Q: The target is a ferroxidase from Chlorophyta, or possibly one domain of it: MESVSEKMEAYVEENDVEGGDVEYSQGVLTVRLGPKGTFVVNKQTPNRQIWLSSPVSGPFRFDFASGRWVYHRDGRDLVRQLEEEVGGLVGAPLRLD
The starting design is an 80-residue minibinder: SSPKIEEMRRLLQAFIDEFGELSEDMERFARLMKAIINRLAGYERFDERVRREAYAILDALAKEYPLGIPLIERIKRILQ

Backbone model:
């Protein structure tokens, strides 16, 4: 989560995102993209889950499996979903790995 | 009920389906959001005064329950 927070912060700064702000506190990552919306990523360490609330696609619970955070219903990867959705809203490639 | 209210209820239900029973905080947030949407359902339309009052309550909830921020933002857009 710290690595994602740092990369997201650099990305928002590099692309001069209007209203952009990234905050990570107590396991909660908040990525504000101004009028484009806000993502909230909440780490649930006791359950080995990460909860995503996306302005694009809504709520997801990801489970940790084989070094990745995976959604049980369709196997989507958390990091790829963030790259695709944040990158799509901003209009510039995002890499988090 | 109106199409706007039904959309708000659909969005909240998706949140509840995924997060709603995971903690006391999420259960409380869901109950408060239901109450707000039910109150809004009593209005024929959302004039500036109704929107301002709703936004104040929704902003307070967003501060207390960060995971609800994206849902609240979508509901605010429906209110516009």
């Amino acid at each position: 989560m710290e690595s994602v927070s740092e990369k997201m912060e650099a990305y928002v700064e590099e692309n001069d995102v209007e209203g952009g702000d990234v905050e990570y506190s107590q396991g909660v990552l908040t990525v504000r993209l101004g009028p484009k919306g806000t993502f909230v990523v909440n780490k649930q360490t006791p359950n080995r889950q990460i909860w995503l609330s996306s302005p694009v696609s809504g709520p997801f619970r990801f489970d940790f499996a084989s070094g990745r955070w995976v959604y049980h219903r369709d196997g989507r990867d958390l990091v790829r979903q963030l790259e695709e959705e944040v990158g799509g809203l901003v209009g510039a490639p995002l890499r988090l790995d | 009920s109106s199409p706007k209210i039904e959309e708000m209820r659909r969005l909240l239900q998706a949140f509840i389906d995924e997060f709603g029973e995971l903690s006391e905080d999420m259960e409380r947030f869901a109950r408060l959001m239901k109450a707000i949407i039910n109150r809004l359902a009593g209005y024929e339309r959302f004039d500036e005064r109704v929107r301002r009052e709703a936004y104040a309550i929704l902003d307070a909830l967003a501060k207390e329950y960060p995971l609800g921020i994206p849902l609240i933002e979508r509901i605010k857009r429906i209110l516009q």
Where do they meet?

A: Mostly on the target's strands, around T38, V40, W51, S53 and P59 to R61, with loop residues P55 and Y71 nearby. The binder faces them with helices 1 and 4. Every structure and outcome discussed here is computed, not measured.

Q: The binder's E18, in helix 1, lies against target P59, F60, R61 and Y71. It forms a salt bridge and backbone hydrogen bonds with R61, and a hydrogen bond with Y71. What does E18D do?

A: It is computed to be highly unfavorable, and the model cannot place the mutant reliably. Aspartate keeps the charge but is a methylene shorter, so it probably cannot reach the same partners.

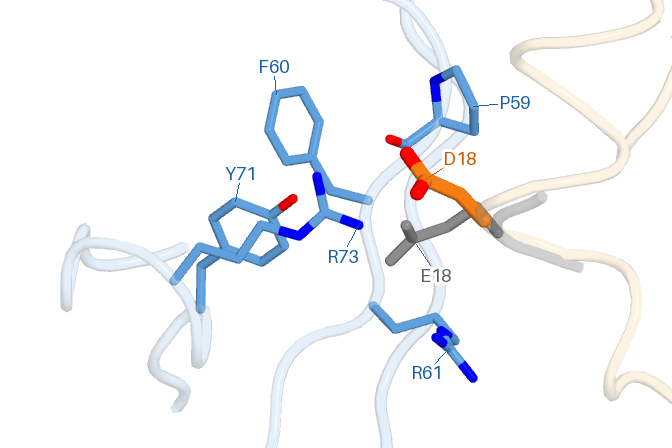
E18D near target P59, F60, R61 and Y71, with the old side chain gray, the new one orange and target residues blue. Each close-up shows one of several predicted models, with close polar atoms joined by dashes; the text follows the consensus of the predictions, so the two can differ.

Q: Binder A14, a turn earlier, only grazes target P59. What about A14I?

A: This mutant is expected to be a stronger binder and becomes the template, the best design so far, on which later substitutions are made. I14 rests against P59, and covering that nonpolar ring plausibly outweighs the packing lost between binder E73 and target T38.

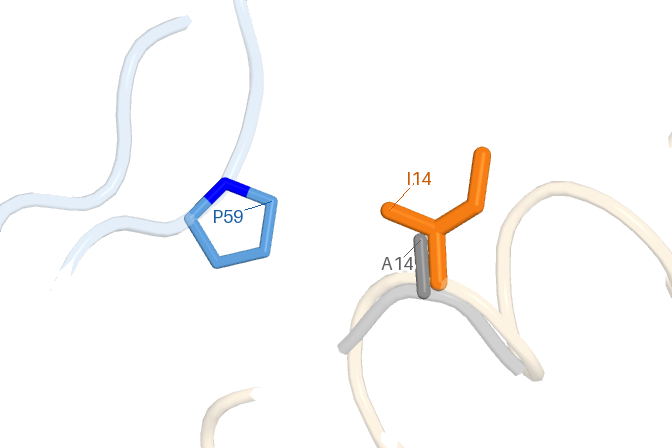
A14I beside target P59.

Q: Binder F19, in helix 1, sits against target W51, P59, F60 and R61. How does F19K fare?

A: It is far less likely to bind, by the model, and has no dependable docked position. Lysine presumably suffers from replacing a flat, nonpolar ring with a positive charge close to R61.

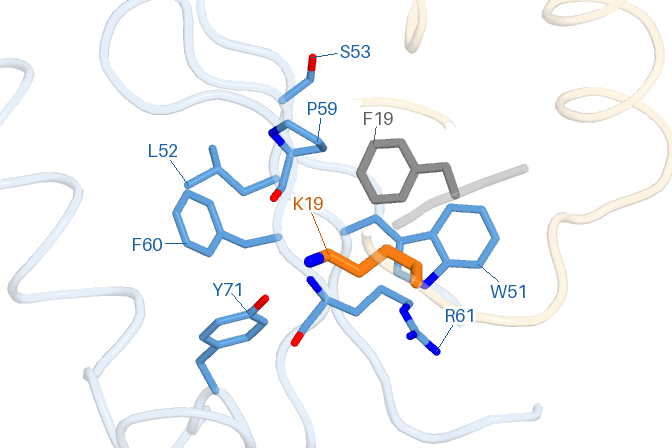
F19K overlaid on the template's pose, near target W51, P59, F60 and R61.

Q: And F19A, at that same spot by target W51 and P59?

A: By the score it is greatly inferior, again with an uncertain placement. Alanine brings no charge, which suggests that losing the ring is damaging in itself.

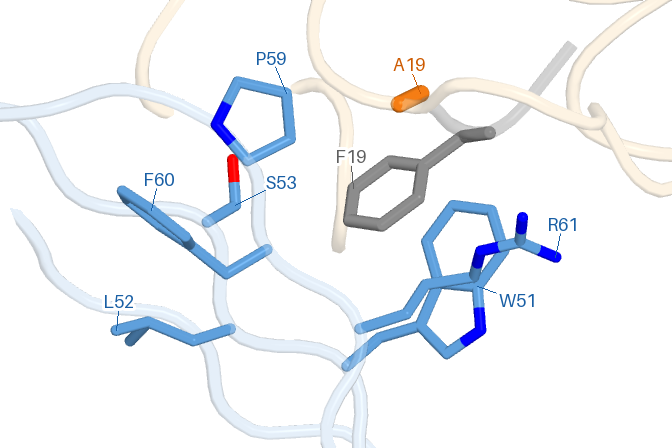
F19A with target W51, P59, F60 and R61.

Q: In helix 4, binder P66 just brushes target V28 and V40. What comes of P66V?

A: The score is about level, so the template stays. V66 leans on V40 and binder E73 regains its packing with T38, but binder I69 loses touch with V40. The gains and the loss may simply cancel.

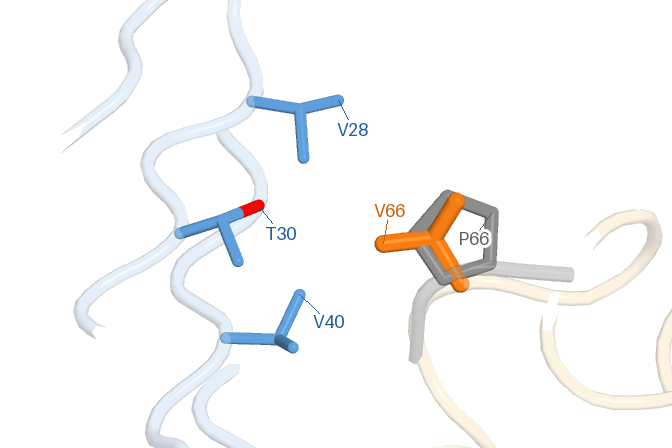
P66V near target V28, T30 and V40.

Q: Binder L22, in helix 1, contacts target W51 and R61. What does L22M give?

A: The substitution is computed to be favorable and joins A14I in the template. M22 touches the same residues as leucine, so the contacts do not explain the gain.

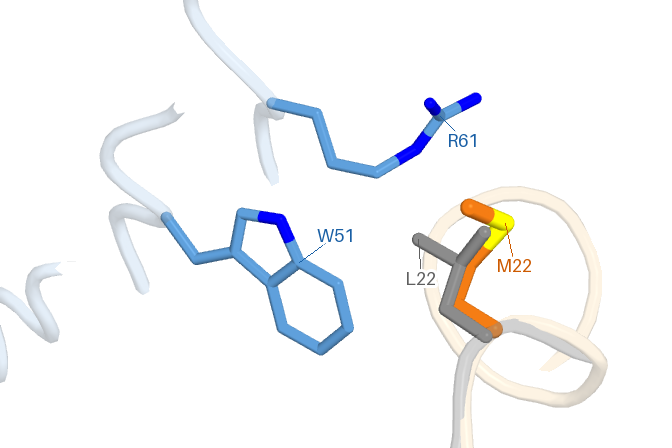
L22M beside target W51 and R61.

Q: In this template, binder E18 still bonds with target R61 and Y71 and lies along P59 and F60. What does E18D do here?

A: A much weaker binder is expected. D18 keeps contact with P59 and its own backbone hydrogen bond to R61, but the salt bridge and the bonds to Y71 and the R61 backbone disappear. That supports the idea that the acid needs glutamate's reach. Binder R77 also loses a hydrogen bond to the backbone of target P35.

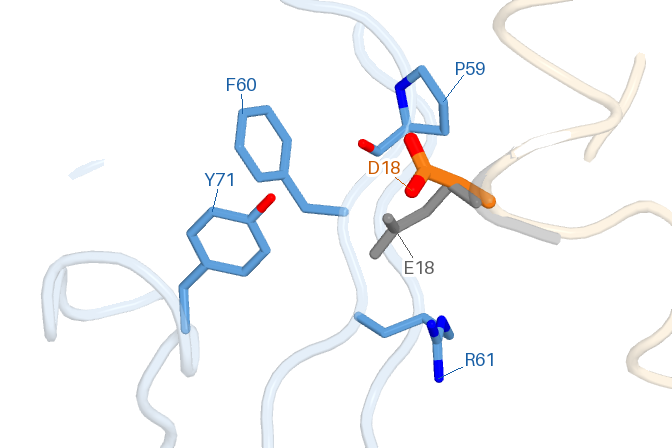
E18D with target P59, F60, R61 and Y71.

Q: What happens with R77Y, which replaces that helix 4 arginine bonded to the target's P35 backbone?

A: It is computed to be roughly neutral and is not kept. Y77 makes no lasting contact with the target, so the arginine's bond at the edge of the site probably contributes little.

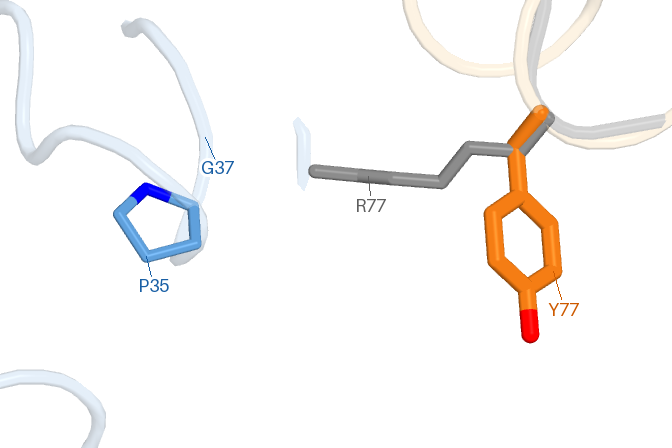
R77Y near target P35 and G37.

Q: Binder F15, in helix 1, makes only glancing contact with target P59. How does F15Y compare?

A: It is more likely to bind, by the model, and enters the template alongside A14I and L22M. Y15 hydrogen-bonds to target S53 and nestles against S53 and P59. The added hydroxyl probably anchors the ring by giving it a polar partner. Elsewhere, binder S23 comes against target W51, while R77 lets go of P35.

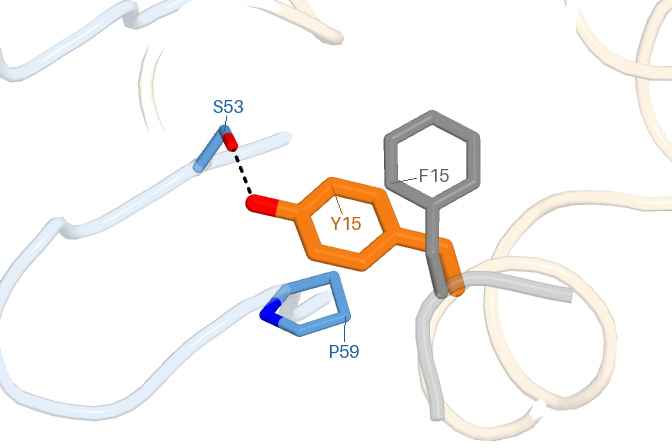
F15Y beside target S53 and P59.

Q: Binder F19 now touches target W51, P59 and R61. What is the result of F19V?

A: The mutant is far inferior by the score. V19 still meets W51 and R61 but misses P59. Binder Y15 loses its hold on S53, and S23 leaves W51, although binder P70 gains contact with V40. Valine is nonpolar, but seems too small to span the patch and support its neighbors.

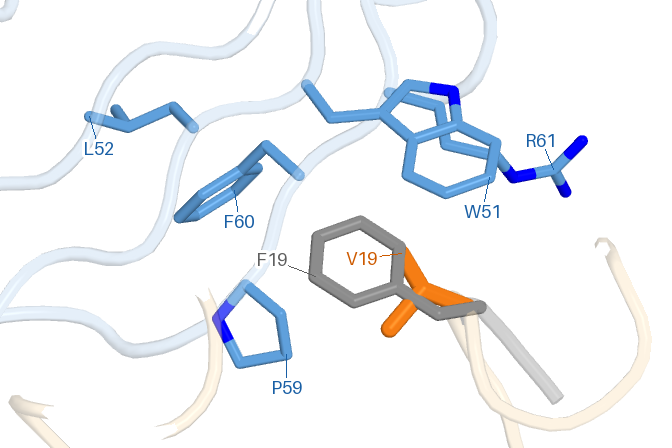
F19V with target W51, P59, F60 and R61.

Q: Binder M22 rests on target W51 and R61. What about M22I?

A: Predicted binding is essentially unchanged, and methionine stays. I22 has the same partners, so this position appears to accept a branched side chain as readily as an unbranched one.

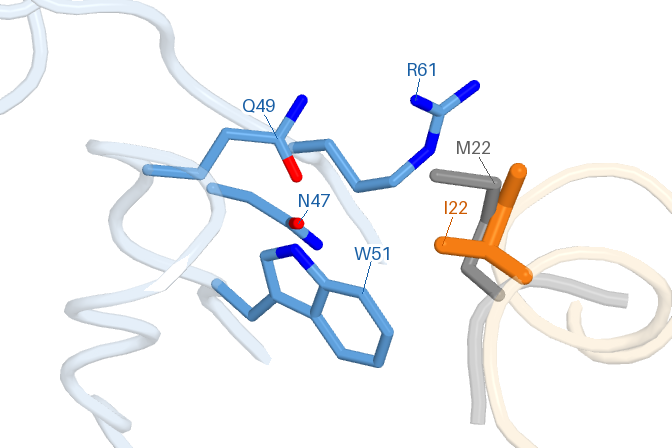
M22I near target Q49, W51 and R61.

Q: How does E18N fare, given binder E18's salt bridge to target R61 and hydrogen bond to Y71?

A: The model makes it much less likely to bind. Like aspartate, N18 retains only the P59 contact and its backbone bond to R61. It is both short and uncharged, and its amide apparently cannot stand in for the longer acid.

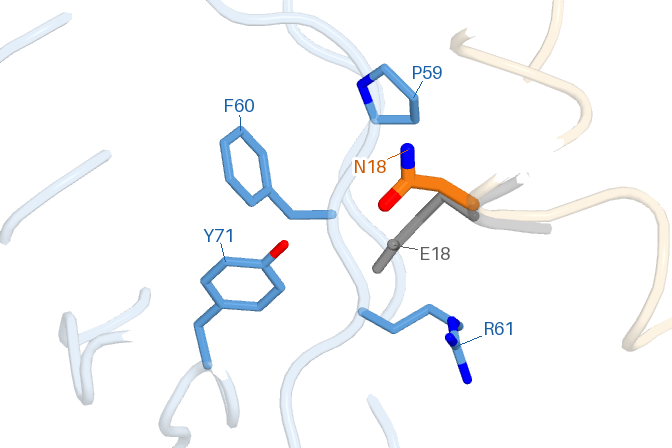
E18N with target P59, F60, R61 and Y71.

Q: Binder L67, in helix 4, lies against target V40, N42 and W51, and its backbone hydrogen-bonds to S53. What does L67A do?

A: It is computed to be strongly unfavorable. The backbone bond survives, but the side-chain packing is gone, as is binder Y15's hydrogen bond to S53. Leucine likely fills a largely nonpolar space that a methyl group leaves empty.

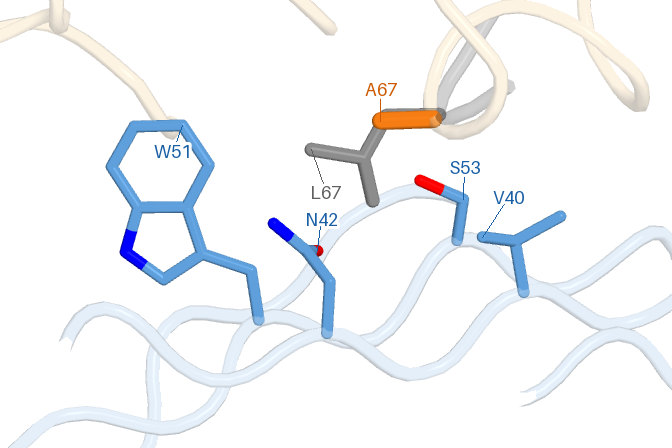
L67A among target V40, N42, W51 and S53.

Q: Besides its polar bonds, binder E18 lies along target P59, F60, R61 and Y71. What comes of E18F?

A: This mutant is expected to be a far weaker binder. F18 still covers P59, F60 and R61, but makes no hydrogen bond or salt bridge. Binder Y15, F19 and P70 also lose packing with target S53, R61 and S54, respectively. Bulk seems a poor replacement for a well-placed carboxylate.

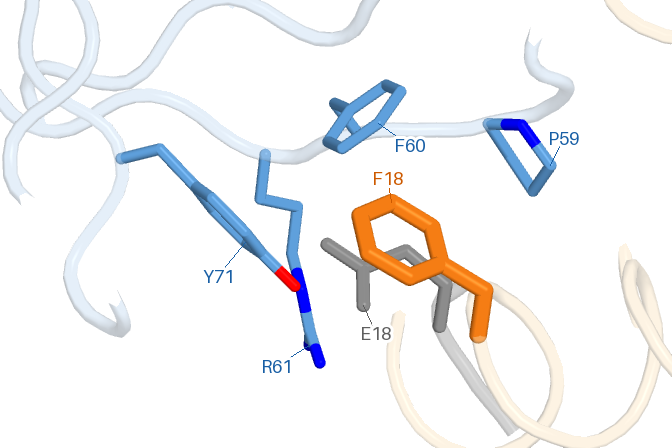
E18F with target P59, F60, R61 and Y71.

Q: What about F19H, where the binder's phenylalanine meets target W51, P59 and R61?

A: By the score it is markedly inferior, and no trustworthy binding mode emerges. Histidine is aromatic, but smaller and more polar. Taken with lysine, alanine and valine, it suggests that the position needs both size and nonpolar character.

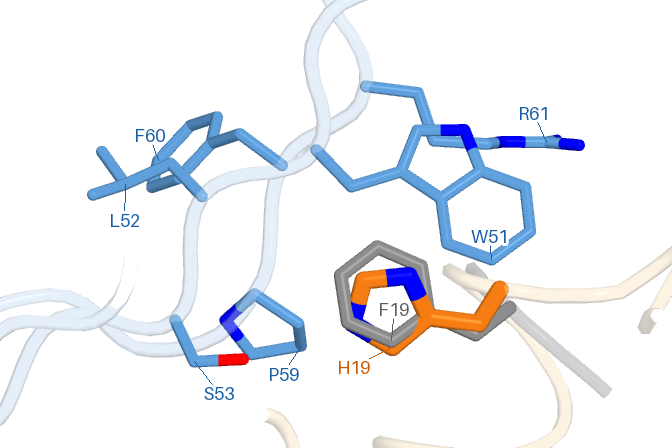
F19H with target W51, P59, F60 and R61.

Q: Binder P70, in helix 4, sits against target S53, S54 and P55. What does P70N give?

A: Binding becomes far less likely, by the model. N70 hydrogen-bonds to the backbones of T38 and S53 and to the S53 side chain, and still touches S54 and P55. However, binder Y15 loses packing with S53, I69 leaves V40, and E73 loses its bond to the T38 backbone. Proline's rigid ring may hold its neighbors in register, which the new bonds do not make up for.

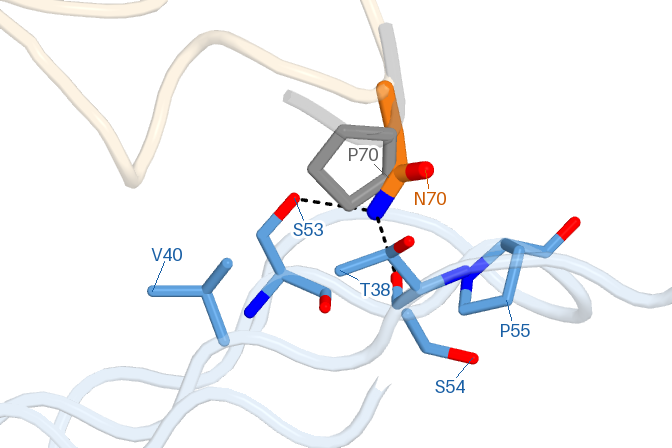
P70N near target T38, V40, S53, S54 and P55.

Q: M22G removes the binder side chain that lies on target W51 and R61. How does it compare?

A: It is about equal by the score, and the template is unchanged. G22 only skims W51, and binder Y15 loses packing with S53. Side-chain contact at position 22 therefore seems dispensable, which leaves methionine's advantage over leucine unexplained.

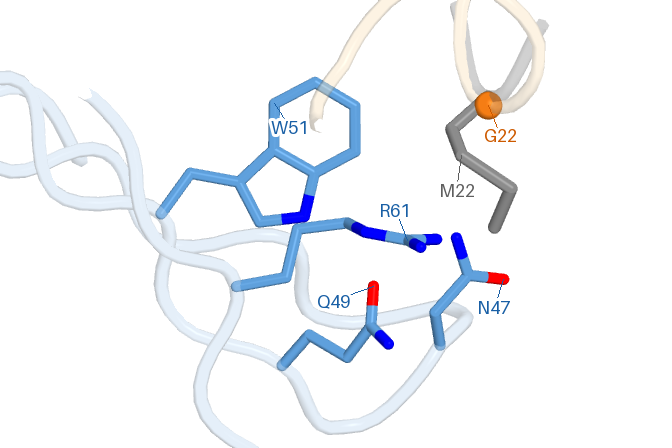
M22G near target Q49, W51 and R61.

Q: Which design is best overall?

A: A14I+F15Y+L22M, which has a confidently predicted interface and is expected to be a much stronger binder than the starting design. Its sequence is: SSPKIEEMRRLLQIYIDEFGEMSEDMERFARLMKAIINRLAGYERFDERVRREAYAILDALAKEYPLGIPLIERIKRILQ

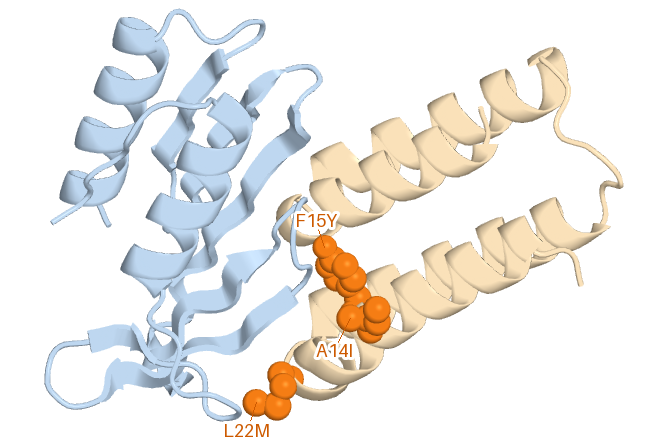
The final complex, with the target pale blue, the binder pale orange and the side chains that differ from the start shown as orange spheres.

Q: What does this target want from a binder?

A: The predictions favor a closely fitted nonpolar core with precisely placed polar groups. In binder helix 1, that means glutamate at 18, long enough to reach target R61 and Y71, and phenylalanine at 19, spanning W51 and P59. Isoleucine at 14 adds cover for P59, and tyrosine at 15 adds a hydrogen bond to S53.

In helix 4, they favor leucine at 67 against target V40, N42 and W51, and proline at 70 against S53 to P55. Binder I69 and E73 also contact the T38 strand, though neither is tested by substitution. Binder positions 66 and 77 tolerate the changes tried, and at 22, methionine, isoleucine and glycine fare alike.

The predictions argue against a shorter or uncharged side chain at 18, a small or polar one at 19, trimming L67, and trading P70 for extra hydrogen bonds at the expense of neighboring contacts.